# Fitting a minibinder to a Pikeienuella monooxygenase

How can a small helical protein cover a patch that mixes oily side chains with charged ones? Burying the first is generally favorable, while the second need water or a polar partner. That problem arises on an antibiotic biosynthesis monooxygenase from Pikeienuella, addressed here with an 81-residue minibinder.

Target sequence (possibly a single domain): MIVITGEIEFHPEDAWPAMSAALAMMESSAAEDGCFVYRFYADILNPRRFRVYEEWRDEAALQAHFRSPHMAVFQEKLGKLRVLDRRLYRMSVDVVASLGAGAGGV

Starting binder: GKPSLKELNKIRKDFFAEQRKLFAKEKKKILKEAAADSPEGKARLKALREKYFPKQNKFYFEFFALIAASGFTLRDALKAS

Backbone model:
């Protein structure tokens, strides 16, 4: 399994169009074969700073994602926005173990 | 009554249009006195962003609350804009 995660901070004027681009990207990426998770989260202390978190089955799924039409559209949209900070990481994951499922019996 | 999605979009656009106008006025004054890439210019432009960015962050928190209070999701508001 491959994990992609990172943070992107936008100029305040660009945060709204960034959220719109991210929403479209989440919807398209979630439908891809081999995409387990694709989500953007806003920082509760800075709503212009987003964390992306992605889980991909294998390298083939991730490469298909990079070549997708919606990736090209997303990159074009981001290219028009003022990115103030960007850090992105790729991780290879051999074992995934749950530390606890559910909210404890509600 | 509750604002429509069109009225919510206008509130957001009007806020940032005014913020842009005010910021641009102060930035122009700074650049008359110091080059943007100089140490003084960099420091003053940073201070200017620190003056405005917290106001814009506060607006987003209030705006997200207003969207919810108006009976819409963030998804609804983003797709309507």
């Amino acid at each position: 399994m491959i994990v992609i995660t990172g943070e992107i901070e936008f100029h305040p004027e660009d945060a709204w169009p960034a959220m719109s681009a991210a929403l479209a990207m989440m919807e398209s990426s979630a439908a891809e074969d081999g995409c387990f998770v694709y989500r953007f989260y806003a920082d509760i202390l800075n709503p212009r700073r987003f964390r992306v978190y992605e889980e991909w089955r294998d390298e083939a799924a991730l490469q298909a994602h990079f070549r997708s039409p919606h990736m090209a559209v997303f990159q074009e949209k981001l290219g028009k926005l003022r990115v103030l900070d960007r850090r992105l990481y790729r991780m290879s994951v051999d074992v995934v173990a749950s530390l606890g499922a559910g909210a404890g019996g509600v | 009554g509750k604002p429509s999605l069109k009225e919510l979009n206008k509130i957001r656009k009007d806020f940032f249009a005014e913020q842009r106008k005010l910021f641009a006025k102060e930035k122009k004054k700074i650049l008359k006195e110091a080059a943007a890439d100089s140490p003084e210019g960099k420091a003053r432009l940073k201070a200017l962003r620190e003056k405005y960015f917290p106001k814009q962050n506060k607006f987003y928190f209030e705006f997200f609350a207003l969207i919810a209070a108006s009976g819409f999701t963030l998804r609804d508001a983003l797709k309507a804009s």

The target offers a helical face carrying W16, M19 and L23, flanked by acidic E13 and E27, with P12 at one end and a nearby loop bearing I44, P47 and R48. All structures and binding changes here are computed, and no measurement has confirmed them. Each mutant is built from, and compared with, the current lead, initially the starting binder. Substitutions always refer to the binder.

## The target's loop and helical face

Q: Could N57L give the binder a tighter hold on the target?

A: No, the predicted hold is looser. Binder N57 rests on target P47 and hydrogen-bonds to R48. Leucine cannot form that bond, which may explain why the mutant has no reliable pose.

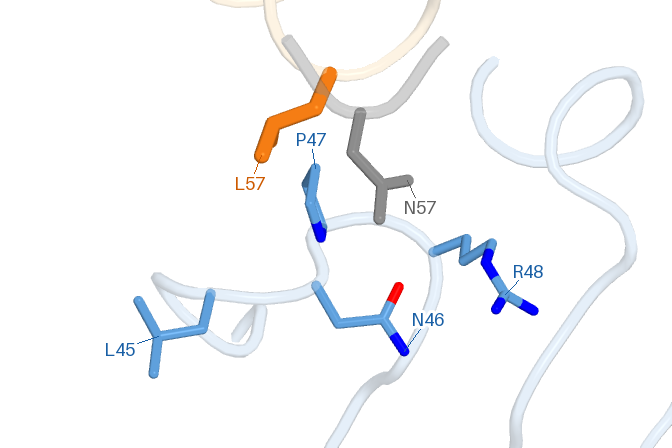
N57L near target P47 and R48, with the old side chain gray, the new one orange and target residues blue. These views use one predicted model apiece and draw its polar contacts as dashes; a bond that most other predictions lack is treated as absent in the text.

Q: Does the F63L, L74Y mutant outperform the current lead at binding?

A: No, it is predicted to underperform badly. Both original side chains touch target W16, and the mutant's placement is uncertain. Shrinking one while enlarging the other may spoil the fit around the tryptophan, though either could be responsible.

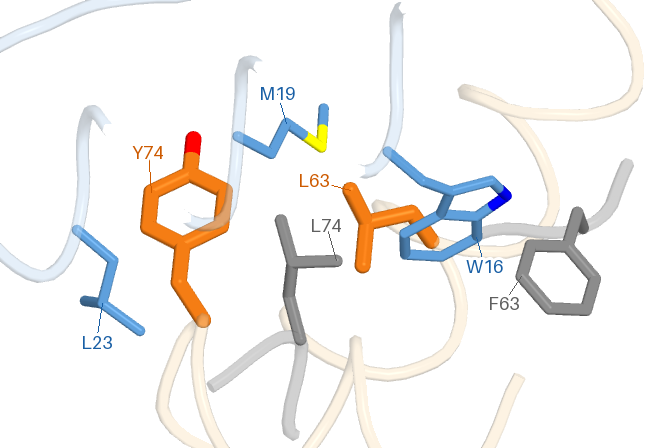
F63L and L74Y beside target W16, M19 and L23.

Q: Do F16K and K79G confer improved recognition of the target?

A: No, predicted recognition worsens sharply, and no dependable complex emerges. Binder F16 lies against target P12 and E13, while K79 touches L23 and forms a salt bridge with E27. The mutant gives up both an aromatic ring and a charged side chain, so the blame cannot be assigned.

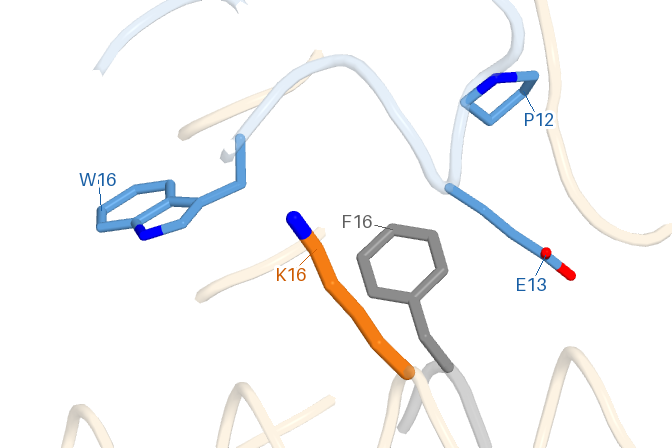
F16K near target P12, E13 and W16, with the mutant overlaid on the earlier design's pose.

Q: Could F16L alone tighten the binder's hold?

A: No, the modelled hold is far looser, with no convincing pose. Leucine is still hydrophobic, so the contact with target P12 and E13 may depend on phenylalanine's size or flat shape.

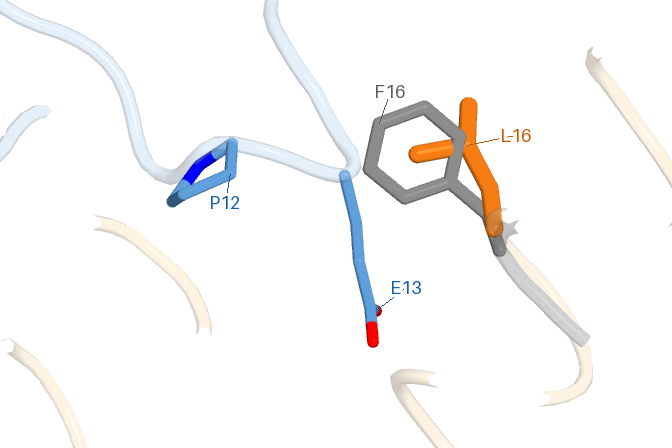
F16L near target P12 and E13, with the mutant overlaid on the earlier design's pose.

## Binder helices 2 and 3

Q: Does the F61Y mutant outperform the current lead?

A: Yes, it is predicted to bind better. Binder F61, on helix 2, packs against target I44 and P47. Tyrosine keeps the P47 contact and hydrogen-bonds to the I44 backbone. Loops often leave backbone groups available, and satisfying one plausibly explains the gain. This mutant becomes the current lead.

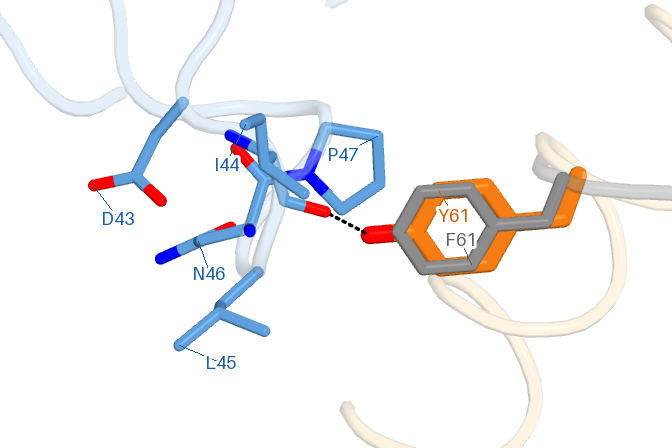
F61Y beside the target loop from D43 to P47.

Q: Does K79R confer improved recognition?

A: No, computed recognition is much worse, and the binding position becomes uncertain. Binder K79, on helix 3, touches target L23 and pairs with E27. Arginine retains the positive charge, so these contacts offer no clear explanation.

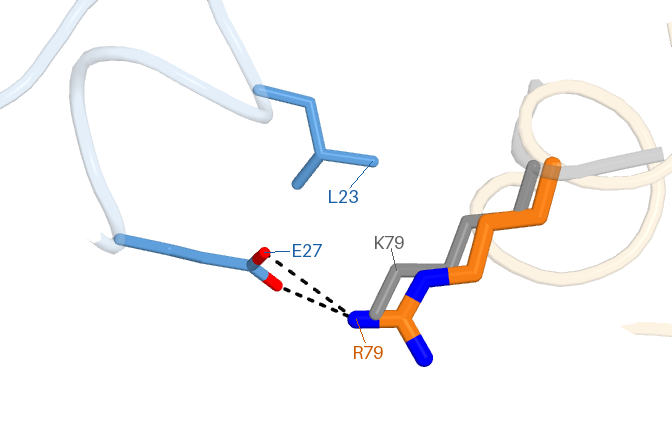
K79R near target L23 and E27.

Q: Could Y60H give the binder a tighter hold?

A: No, a much looser hold is expected, and the model cannot place the mutant securely. Binder Y60 hydrogen-bonds to the target backbone at P12 and W16 and nestles among P12, A15, W16 and P47. Histidine is probably too short and polar to do both jobs.

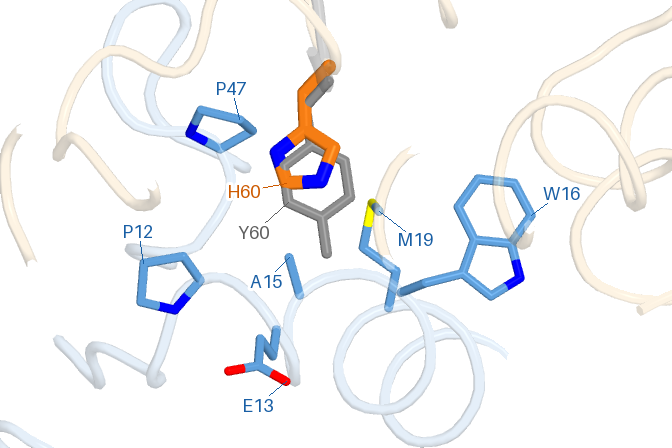
Y60H among target P12, A15, W16 and P47.

Q: Does the F64Y, L78N mutant bind better than the current lead?

A: No, it falls far behind in the prediction and lacks a trustworthy pose. Binder F64 covers target M19, and L78 spans W16, M19, S20 and L23. Both substitutions bring polar groups to a largely oily surface, a likely cost, but their effects are not separated.

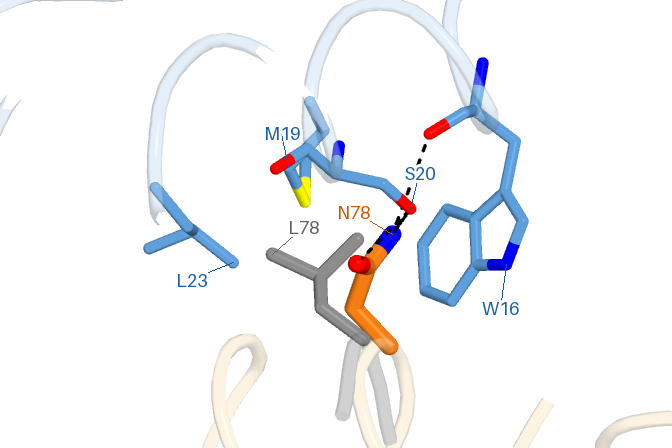
L78N facing target W16, M19, S20 and L23.

Q: Does F64V improve recognition of the target?

A: No, predicted recognition drops steeply, with no well-defined complex. Valine probably cannot reach target M19 as phenylalanine does, and its branched shape is also less suited to a helix.

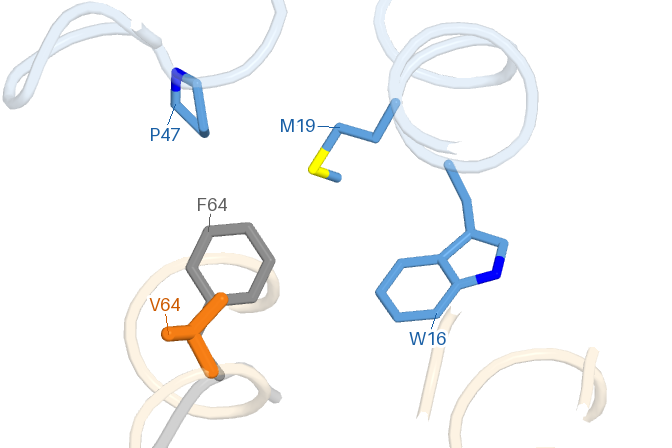
F64V near target W16, M19 and P47.

## Around the target's prolines and tryptophan

Q: Could E18K with N57D tighten the hold?

A: No, the computed hold is far looser, and the pose is unreliable. Binder E18, on helix 1, has no lasting target contact, while N57 meets target P47 and R48. Aspartate could in principle pair with that arginine, so the contacts leave this result unexplained.

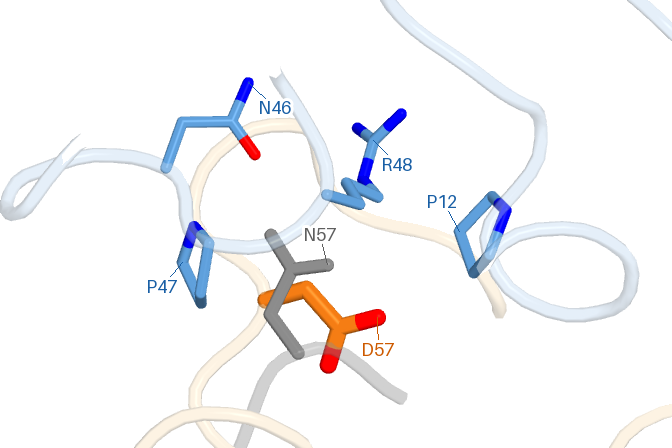
N57D near target N46, P47 and R48.

Q: Does the Q56W, F64V mutant outperform the current lead?

A: No, it is predicted to underperform by a wide margin. Binder Q56 touches target P12, and tryptophan adds H11. However, V64 loses target M19, and binder F16 and Y60 no longer pack against P12. Because F64V alone is already damaging, tryptophan's own effect is unclear.

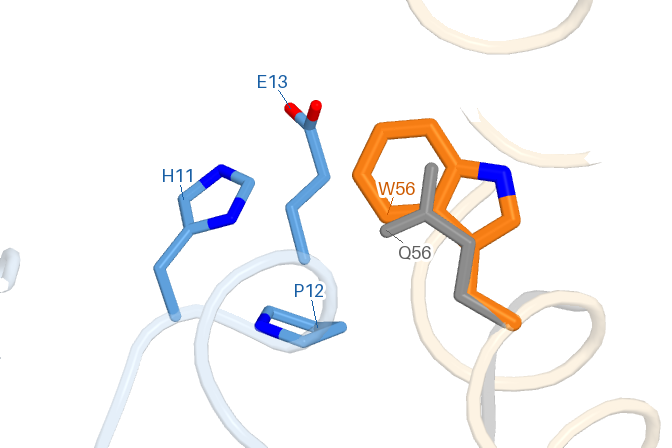
Q56W beside target H11, P12 and E13.

Q: Do A77F and L78N confer improved recognition?

A: No, modelled recognition is far poorer, and no credible pose appears. Binder A77 and L78 both adjoin target W16. Phenylalanine may crowd it, and asparagine may cover the oily face poorly. Both mutants containing L78N fare badly, though neither isolates it.

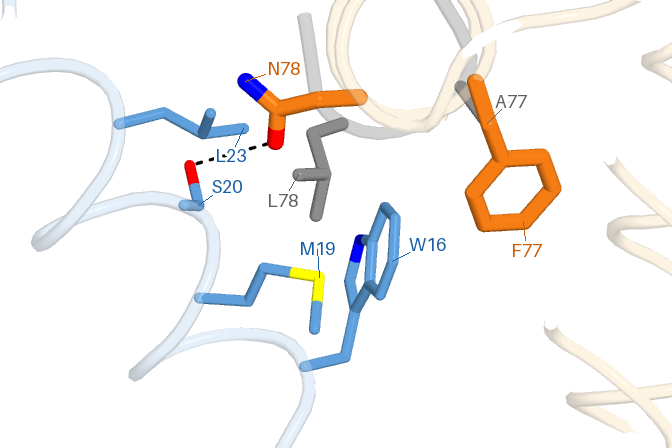
A77F and L78N near target W16, M19, S20 and L23.

Q: Could Q56N with S81I give the binder a tighter hold?

A: No, the predicted hold loosens greatly, leaving the placement in doubt. Binder Q56 reaches target P12, and the terminal S81 touches and hydrogen-bonds to W16. Asparagine is shorter and isoleucine has no hydroxyl, so either contact might suffer.

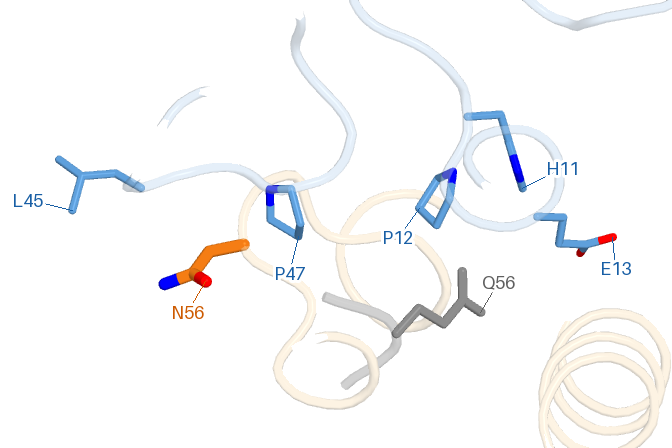
Q56N near target H11, P12 and E13, with the mutant overlaid on the earlier design's pose.

Q: Does the F53L mutant outperform the current lead?

A: No, its computed binding is much weaker. Binder F53 spans target H11, P12 and L84, whereas leucine reaches only P12. Binder Y60 also loses its packing against P12, suggesting that the larger ring helps seat helix 2.

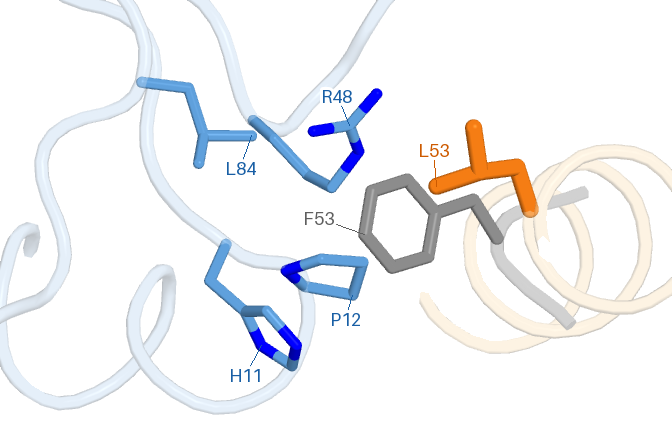
F53L among target H11, P12, R48 and L84.

Q: Do F16I and I67V improve recognition?

A: No, recognition is expected to worsen greatly, and the complex is poorly defined. Binder F16 meets target P12 and E13, and I67 meets W16. Both side chains shrink. The result echoes F16L, although I67V may contribute.

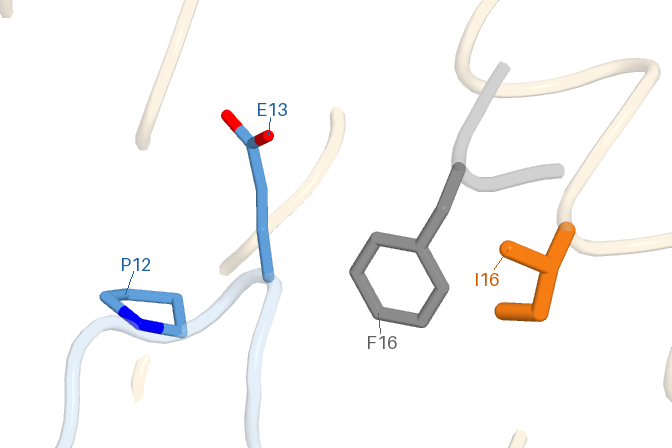
F16I near target P12 and E13.

Q: Could Q56M give the binder a tighter hold?

A: Yes, the predicted hold is tighter. Methionine touches target P12 just as glutamine does, and neighboring binder N57 gains packing against R48. A flexible, nonpolar side chain probably suits the proline ring better than an amide. The current lead now carries F61Y and Q56M.

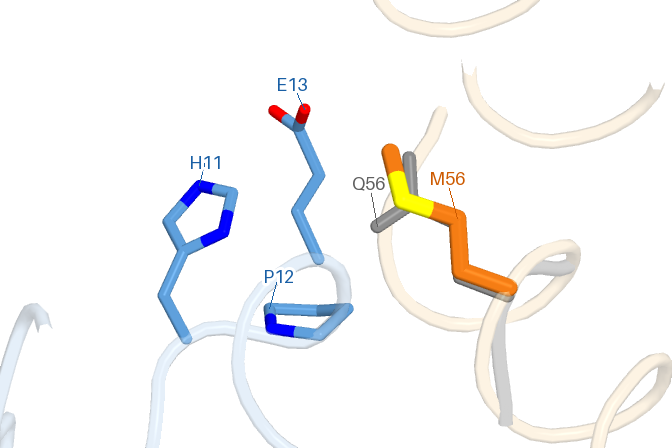
Q56M beside target H11, P12 and E13.

## The target's charged flanks and aromatic center

Q: Does the N57D, K79L mutant outperform the current lead?

A: Yes, it outperforms in the prediction, and both substitutions are carried forward. Binder D57 keeps its contacts with target P47 and R48, and a salt bridge to R48 replaces the hydrogen bond. L79 still touches target L23 but gives up the salt bridge to E27. Neither earns sole credit. The earlier loss with N57D may reflect E18K or the different background.

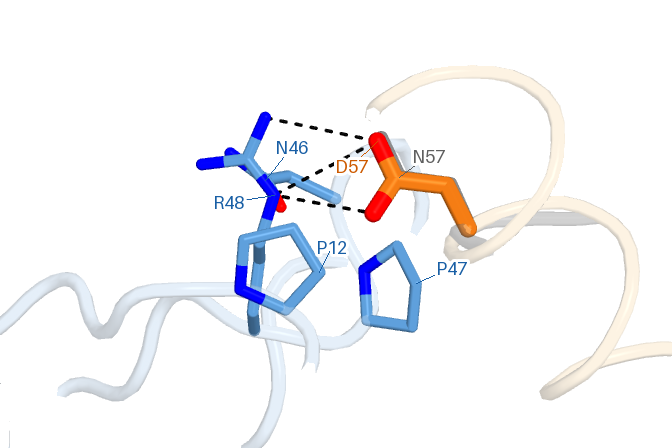
N57D near target N46, P47 and R48.

Q: Does Y60F confer improved recognition?

A: No, predicted recognition worsens. Phenylalanine keeps target A15, W16 and P47 and picks up M19, but loses the P12 packing and both backbone hydrogen bonds. Together with Y60H, this suggests that the site wants both tyrosine's ring and its hydroxyl.

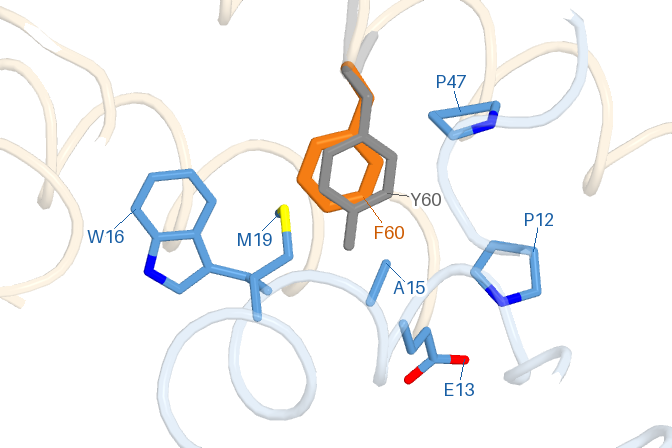
Y60F among target P12, A15, W16, M19 and P47.

Q: Could R12Q with F63Y tighten the hold?

A: No, the modelled hold is looser. Both binder positions still touch target W16, and binder F64 now does too, so the contacts do not account for the decline. The current lead stays.

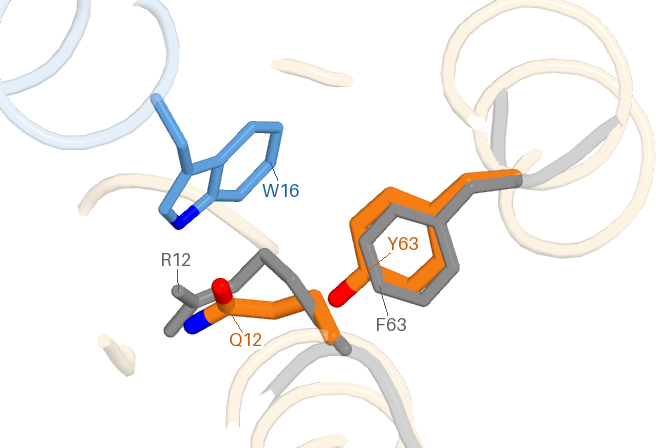
R12Q and F63Y around target W16.

## The whole interface

The best design carries Q56M, N57D, F61Y and K79L. It is predicted to bind far better than the starting binder, with a confidently modelled interface.

Final binder: GKPSLKELNKIRKDFFAEQRKLFAKEKKKILKEAAADSPEGKARLKALREKYFPKMDKFYYEFFALIAASGFTLRDALLAS

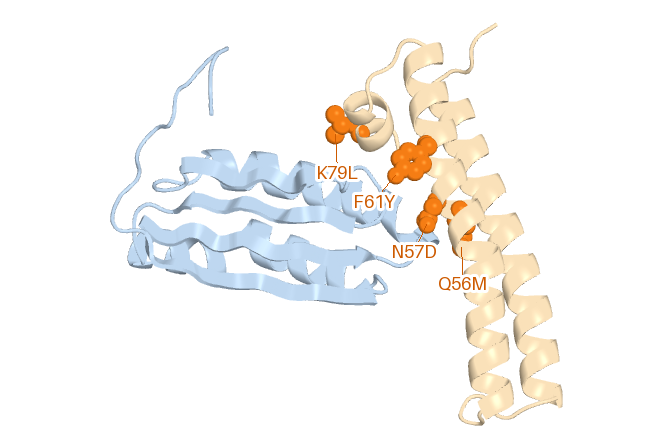
The final complex, with the target pale blue, the binder pale orange and the side chains that differ from the start as orange spheres.

The predictions favor a close-fitting, largely nonpolar cover over target W16, M19 and L23. Binder F63, F64, I67, L74, A77 and L78 supply it, with R12 and S81 also meeting W16, though among these only F64 is tested alone. Around target P12 and E13, the models prefer phenylalanine at binder positions 16 and 53 and methionine at 56.

Polar groups are favored where they have a partner: binder Y60 and Y61 bond to the target backbone, and D57 pairs with target R48. Binder R20 and R75 keep salt bridges to target E13 and E27, although neither is varied. Position 79 can do without its charge, at least as leucine alongside D57.

The predictions argue against shrinking the binder's rings at 16, 53 and 64, removing the hydroxyl at 60, or placing leucine at 57 or arginine at 79. Less certainly, they discourage a polar side chain at 78, where the binder covers the target's oily face.